User: I want to learn what makes a small binder better against one target, the EthD domain-containing protein from Mesorhizobium sp. 131-2-1. Which two sequences do we begin with?

Model: The target comes first and the 67-residue starting minibinder second.
Target: MAKMLVIYKTPADPEAFDRHYFEVHVPLAKKLPGLRRYDISRRPIIKRSAGEMPYLVGTLYFDSLADMQSAFATEIGIACAADRRILAPGDDDLTMLLFDVDEV
Starting binder: SPEEDLDKMSLEELRELFSEVIEELIELAKRNGGNSEEAEELREFIARVQKAIYRQLKRESEEESSQ

Computed backbone of the complex, before any changes:
Amino acid sequence: MAKMLVIYKTPADPEAFDRHYFEVHVPLAKKLPGLRRYDISRRPIIKRSAGEMPYLVGTLYFDSLADMQSAFATEIGIACAADRRILAPGDDDLTMLLFDVDEV
Amino acid sequence: SPEEDLDKMSLEELRELFSEVIEELIELAKRNGGNSEEAEELREFIARVQKAIYRQLKRESEEESSQ
Repeated sequence: MAKMLVIYKTPADPEAFDRHYFEVHVPLAKKLPGLRRYDISRRPIIKRSAGEMPYLVGTLYFDSLADMQSAFATEIGIACAADRRILAPGDDDLTMLLFDVDEV
Repeated sequence: SPEEDLDKMSLEELRELFSEVIEELIELAKRNGGNSEEAEELREFIARVQKAIYRQLKRESEEESSQ
């Protein structure tokens, strides 16, 4: 199993961000081939470390890192990336982590 | 131009247009692959539609804040 973690900072316009995210971004991302699950953080996020407070954490689940990378190379994946740039235009507006997971 | 006309469309019309052009992109990719000039042009149009939707949502948010 692999995960994509997308951690957004507080956007300039949270109301517009939320509406676009749920009305455009999420439905688009649900078309990704091989996507098994997609969930988001519920507010408030409890942060037990120093650093910037995240606004929204999205997690996308795939069977493997290879499947995830293949999904994001498709036309839907490219459209998702373009939409993320609209939601988070600055390089520091989001953190994106892609990894395989081990059960421990 | 079609791009300038996007800002005249309602949010519902923009969402329907977005869904339609996404489906067209998927079908085009199946026929021609993702790197054709036609696919690139459609991806650029889709990005403009995505931006137009977000512009509309920001305008509505500003109007609600003013009320």

User: Where do they meet?

Model: The binder uses its helices 2 and 3. On the target they face a helical stretch from Glu15 to Leu28, a second patch from Glu75 to Ile86, and Asp13 in a loop. The target's surface mixes oily residues (Ala16, Phe17, Val24, Leu28, Ile76, Ile86) with acidic ones (Glu15, Glu23, Glu75, Asp83). Nothing here has been tested at the bench: the structures and all the effects on binding are a model's predictions. Each mutant is compared with the parent sequence, meaning the best design so far.

User: Start with binder residue 54 on helix 3. Is binding preserved in the Tyr54Glu mutant?

Model: No, it is predicted to be much reduced. In the parent sequence, Tyr54 lies against the target's Ala16, Phe17, His20 and Ile86. With glutamate the model finds no placement it trusts. Probably a negative charge is a poor replacement for an aromatic ring in this largely oily pocket.

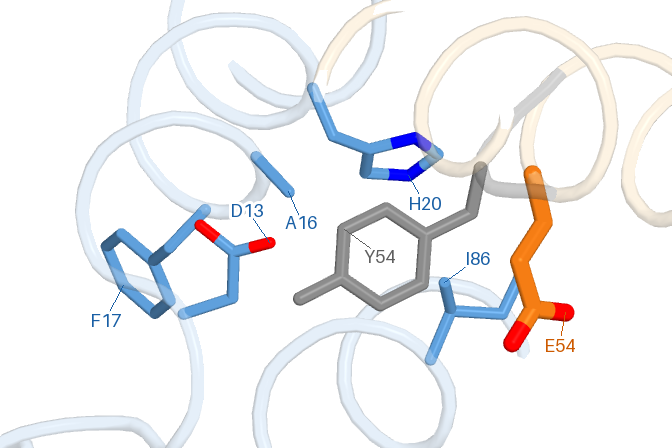
Tyr54Glu, with the old side chain in gray, the new one in orange and target residues Asp13, Ala16, Phe17, His20 and Ile86 in blue. Each close-up shows one of several predicted models, with close polar atoms joined by dashes; the text goes by what most predictions agree on, which may be fewer bonds.

User: How does the Ser61Gly mutant, further along helix 3, stack up against the parent sequence?

Model: Far behind it, by prediction. Ser61 hydrogen-bonds to the target's Asp13 and Glu15. Glycine has no side chain to do that, which may be why the complex is no longer modelled with confidence.

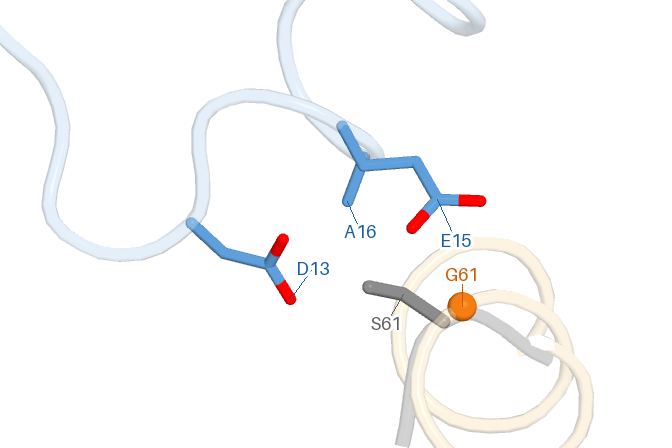
Ser61Gly, laid onto the earlier design's pose, with target residues Asp13, Glu15 and Ala16.

User: Does Ile53Met bring about stronger binding?

Model: No, the model expects weaker binding, a plain loss rather than a drastic one. Ile53 sits on helix 3 against the target's His20 and Val24. Methionine is also oily, but longer and more flexible, so it may fill the space less well. The mutant's pose is too uncertain to show which contacts survive.

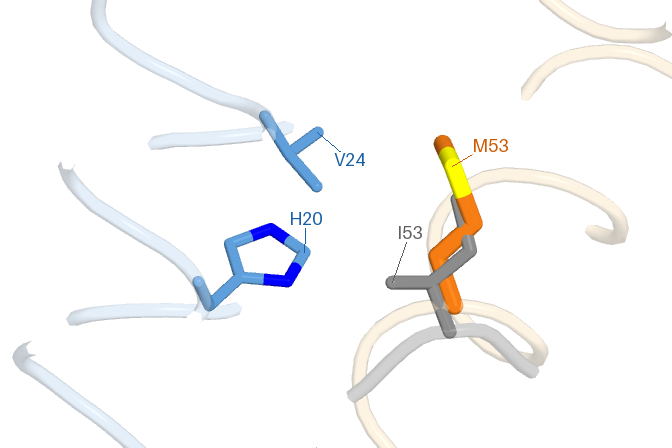
Ile53Met, with target residues His20 and Val24.

User: Back to position 54, this time with an oily residue. Would Tyr54Ile make the binder worse or better?

Model: Much worse, the prediction says. Tyrosine's contacts with Ala16, Phe17, His20 and Ile86 give way to an unreliable pose. Isoleucine is oily but has neither the ring nor the hydroxyl, so greasiness alone seems not to be enough here.

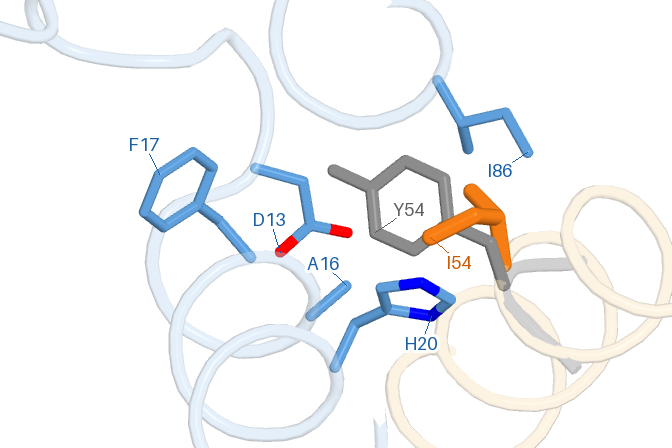
Tyr54Ile, laid onto the earlier design's pose, with target residues Asp13, Ala16, Phe17, His20 and Ile86.

User: Now helix 2. Is binding preserved in the Phe18Ile mutant?

Model: It is predicted to drop sharply. Phe18 rests on the target's Val24 and Leu28. Isoleucine keeps the oily character but is smaller and lacks the ring, so it probably covers those two residues less well. The model is not sure of the resulting complex.

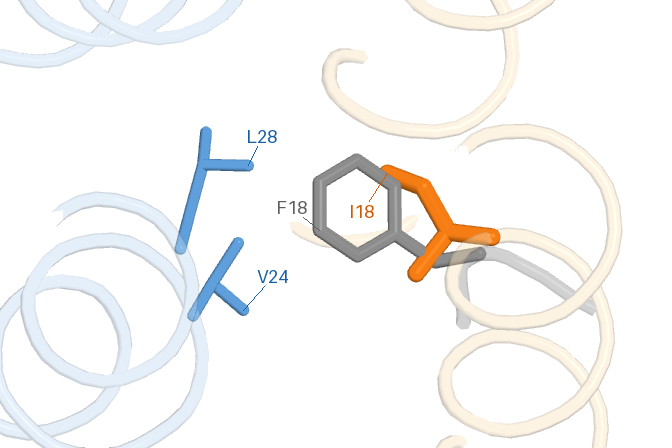
Phe18Ile, laid onto the earlier design's pose, with target residues Val24 and Leu28.

User: Glycine was too little at position 61. How does Ser61Tyr compare with the parent sequence?

Model: It falls far behind in the predictions. Serine's hydrogen bonds to Asp13 and Glu15 can't be confirmed in the mutant, because its pose isn't dependable. Tyrosine does carry a hydroxyl, but on a much bulkier side chain, and the likely problem is room.

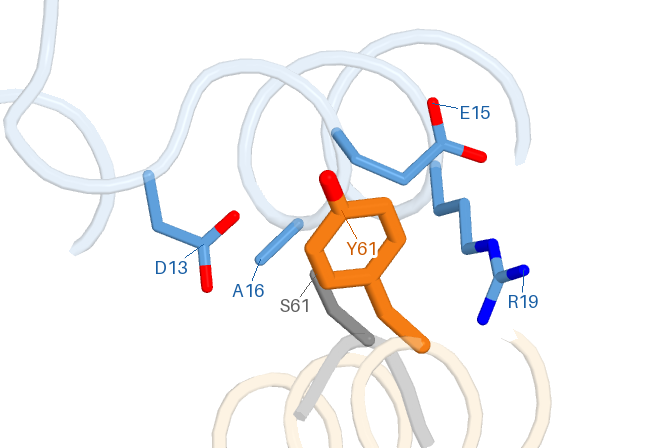
Ser61Tyr, with target residues Asp13, Glu15, Ala16 and Arg19.

User: Arg15 on helix 2 is close to both Arg19 and Glu23 of the target. Does Arg15Lys strengthen binding?

Model: Yes, much stronger binding is predicted, and the mutant becomes the new parent sequence. Lysine is also positively charged, so the salt bridge with Glu23 remains, as does the unfavorable closeness to Arg19. Ile22 of the binder even loses its contacts with Leu28 and Lys31. The contacts therefore don't account for so large a gain.

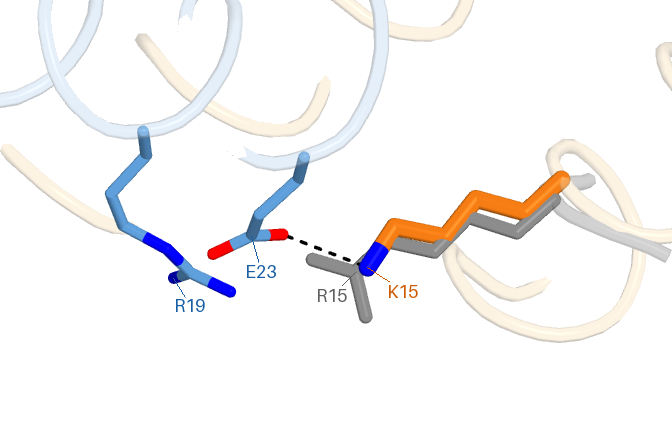
Arg15Lys, with target residues Arg19 and Glu23.

User: With Lys15 carried forward, would Leu57Ser on helix 3 make the binder worse or better?

Model: Much worse, as modelled. Leu57 nestles among the target's Ala16, Arg19 and His20. Serine is small and polar, so it presumably gives up most of that oily contact, and the model has no firm pose to offer.

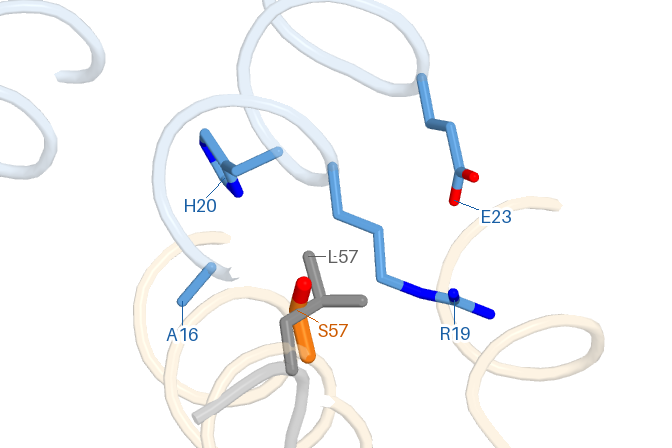
Leu57Ser, with target residues Ala16, Arg19, His20 and Glu23.

User: Is binding preserved in the Lys51Gln mutant?

Model: Essentially preserved, according to the prediction, so the parent sequence stays. Lys51 touches the target's Ile86, and glutamine touches it too. The two side chains are similar in length, and the positive charge appears to matter little here.

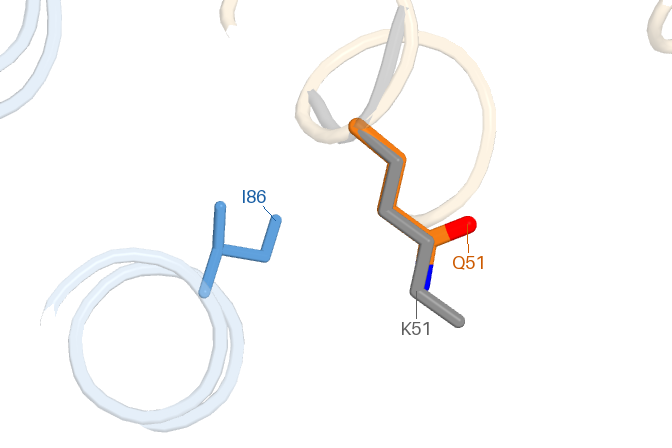
Lys51Gln, with target residue Ile86.

User: How does Glu60Met on helix 3 stack up?

Model: Well behind the parent sequence, the model predicts. Glu60 forms a salt bridge with the target's Arg19, whereas uncharged methionine can't and only grazes it. The binder's Glu64 picks up a salt bridge with Arg19, yet Tyr54 loses Phe17, Leu57 loses Ala16 and Ser61 loses Asp13. The exchange looks unfavorable overall.

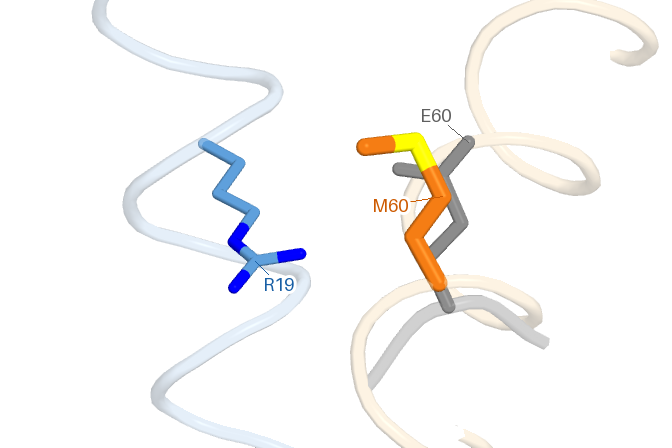
Glu60Met, with target residue Arg19.

User: Position 15 again. Does Lys15Gly give stronger binding than the parent sequence?

Model: No, binding is predicted to weaken greatly. Lys15 pairs with Glu23 of the target, and glycine has no side chain with which to do so. Glycine also tends to loosen helices, which could add to the damage. The model can't place this mutant with confidence.

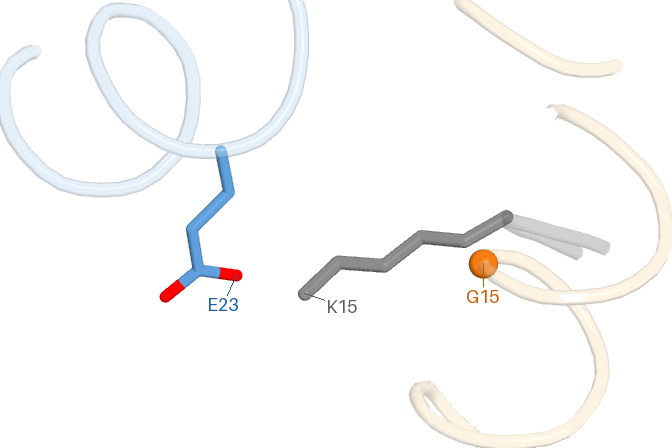
Lys15Gly, with target residue Glu23.

User: Would Ile22Leu, on helix 2, make this binder worse or better?

Model: Better, by a plain margin in the predictions, and it is carried forward as the parent sequence. Ile22 only brushes the target's Leu28, Ile76 and Ala79, while leucine settles firmly against Ile76. The same oily bulk in a different shape may simply reach better. There are costs elsewhere: Phe18 loses Val24, and the binder's Glu23 loses its salt bridge with the target's Lys31.

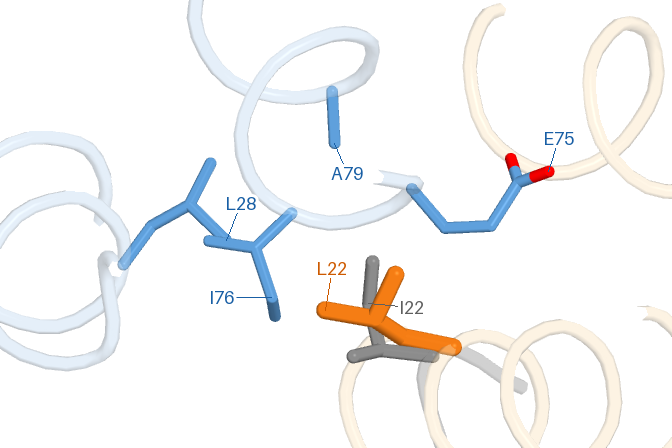
Ile22Leu, with target residues Leu28, Glu75, Ile76 and Ala79.

User: Leu11 is near the edge of helix 2's contact area. Is binding preserved with Leu11Phe?

Model: Yes, it is predicted to be about the same, and the parent sequence stands. Leu11 scarcely meets the target's Arg19 and Glu23. Phenylalanine lies against Glu23, and Tyr54 gains Leu87, but the binder's Glu12 now sits near Glu23, negative beside negative. The gains and that repulsion may roughly cancel.

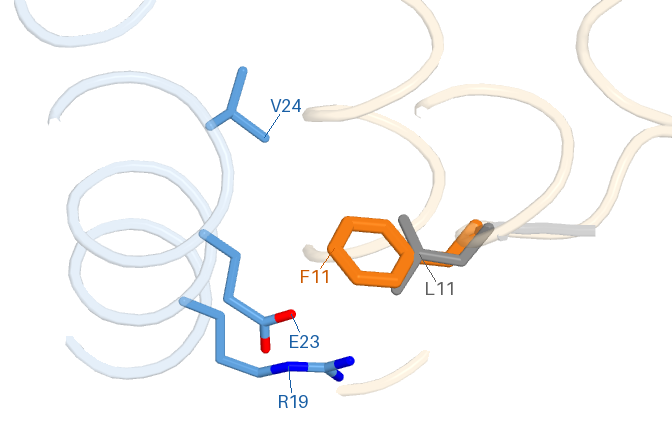
Leu11Phe, with target residues Arg19, Glu23 and Val24.

User: How does the Phe18Asp mutant compare?

Model: Far behind the parent sequence, on the model's estimate. Phe18 now rests mainly on the target's Leu28. Aspartate is small and negatively charged, a poor partner for an oily leucine, and the predicted pose isn't reliable.

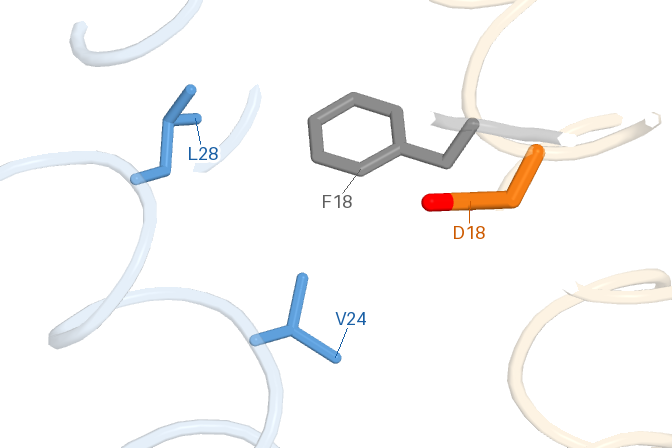
Phe18Asp, with target residues Val24 and Leu28.

User: The target's Glu23 is nearby, so perhaps a positive charge helps. Does Phe18Arg bring about stronger binding?

Model: No, much weaker binding is predicted. Arginine is long, but its charge suits Leu28 no better than phenylalanine's oily ring does. No trustworthy pose emerges, so there is no sign of a new pairing with Glu23.

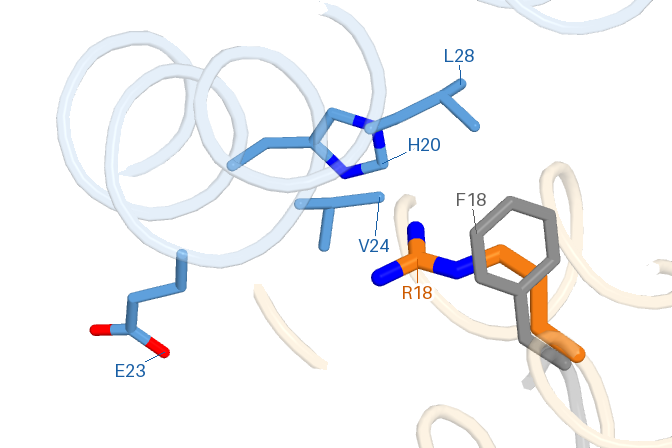
Phe18Arg, laid onto the earlier design's pose, with target residues His20, Glu23, Val24 and Leu28.

User: Glutamate and isoleucine have been tried at position 54. Would Tyr54His be worse or better?

Model: Neither, by prediction: it is about level, and the parent sequence is kept. Histidine still touches Ala16, His20 and Ile86 and adds a hydrogen bond to His20, but it gives up Phe17. Ile53 also loses His20 and Val24, and Lys58 loses Ala16. Keeping an aromatic ring, with a new polar contact, may offset those losses.

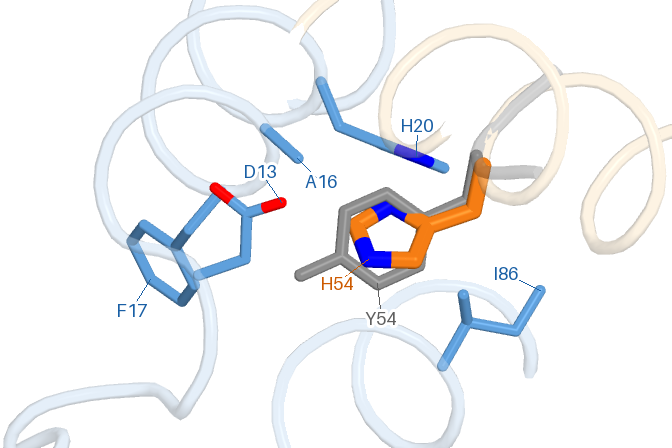
Tyr54His, with target residues Asp13, Ala16, Phe17, His20 and Ile86.

User: Is binding preserved in the Leu25Tyr mutant, on helix 2?

Model: No, a large reduction is predicted. Both leucine and tyrosine lie against the target's Glu75, and Tyr54 even gains Leu87. However, the binder's Arg43 loses its salt bridge with Glu75, perhaps because the bulkier tyrosine crowds it.

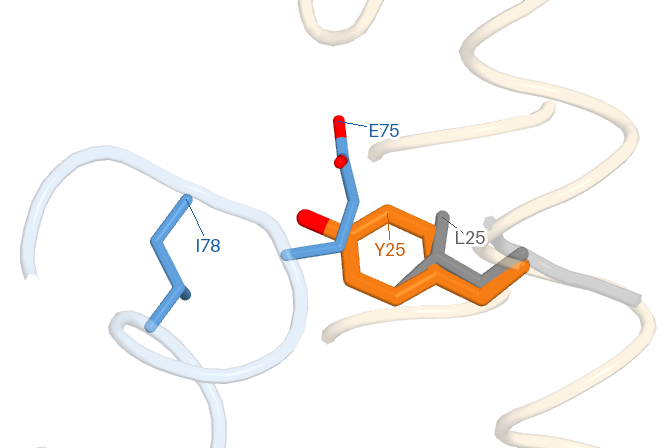
Leu25Tyr, with target residues Glu75 and Ile78.

User: How does Ile53Glu stack up against the parent sequence?

Model: Far behind, the model predicts. Ile53 covers His20 and Val24 of the target, and a charged glutamate is a poor match for oily Val24. The model has no confident pose for the mutant, so the parent sequence remains.

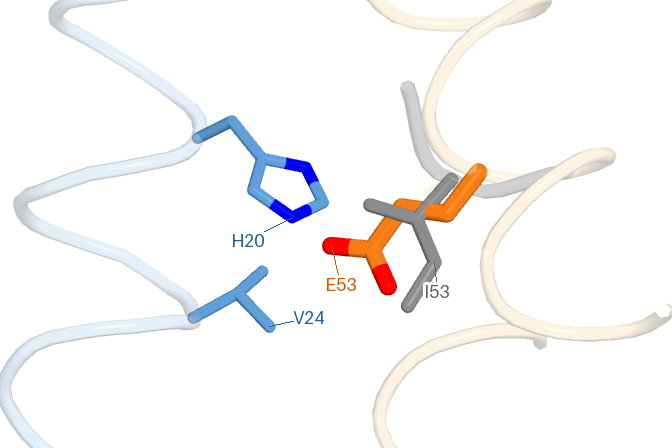
Ile53Glu, laid onto the earlier design's pose, with target residues His20 and Val24.

User: Which design is the overall best?

Model: The one carrying both Arg15Lys and Ile22Leu. It is predicted to bind far better than the starting design, and its modelled interface is confident.
Final binder: SPEEDLDKMSLEELKELFSEVLEELIELAKRNGGNSEEAEELREFIARVQKAIYRQLKRESEEESSQ

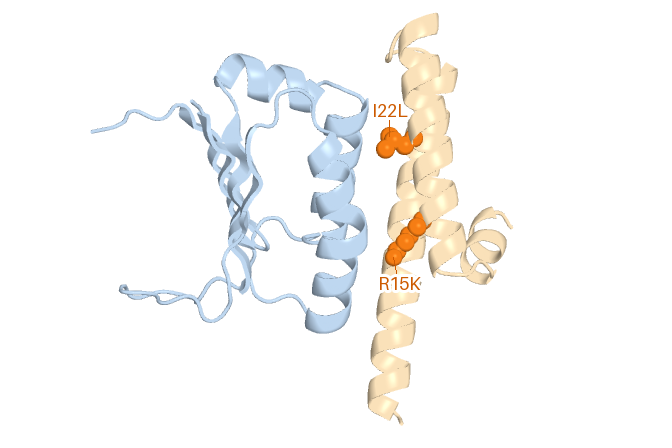
The whole final complex, with the target in pale blue, the binder in pale orange and the side chains that differ from the start as orange spheres.

User: So what does this target want from a binder?

Model: The predictions favor an oily core with well-placed polar contacts around it. On helix 2, position 18 wants phenylalanine against Leu28; isoleucine, aspartate and arginine all fare far worse. Position 22 favors leucine over isoleucine, against Ile76. Position 25 favors leucine over bulky tyrosine, beside Glu75.

On helix 3, position 53 favors isoleucine against His20 and Val24, with methionine worse and glutamate worse still. Position 57 needs an oily leucine, not serine. Position 54 seems to need an aromatic ring: tyrosine and histidine come out level, while isoleucine and glutamate fail.

Charge matters where the target offers a partner. Position 15 favors lysine facing Glu23, strongly over arginine for reasons the contacts don't reveal, and over glycine. Position 60 favors glutamate facing Arg19. Position 61 wants small, polar serine near Asp13 and Glu15, neither stripped to glycine nor enlarged to tyrosine.

Positions 11 and 51 look tolerant of the one change tried at each. Arg43, which pairs with Glu75, and Gln50, which hydrogen-bonds to Asp83 and the backbone of Ala79, also look useful, though neither was varied. Above all, avoid putting charge into the oily patches, and avoid trimming or overfilling positions that already fit.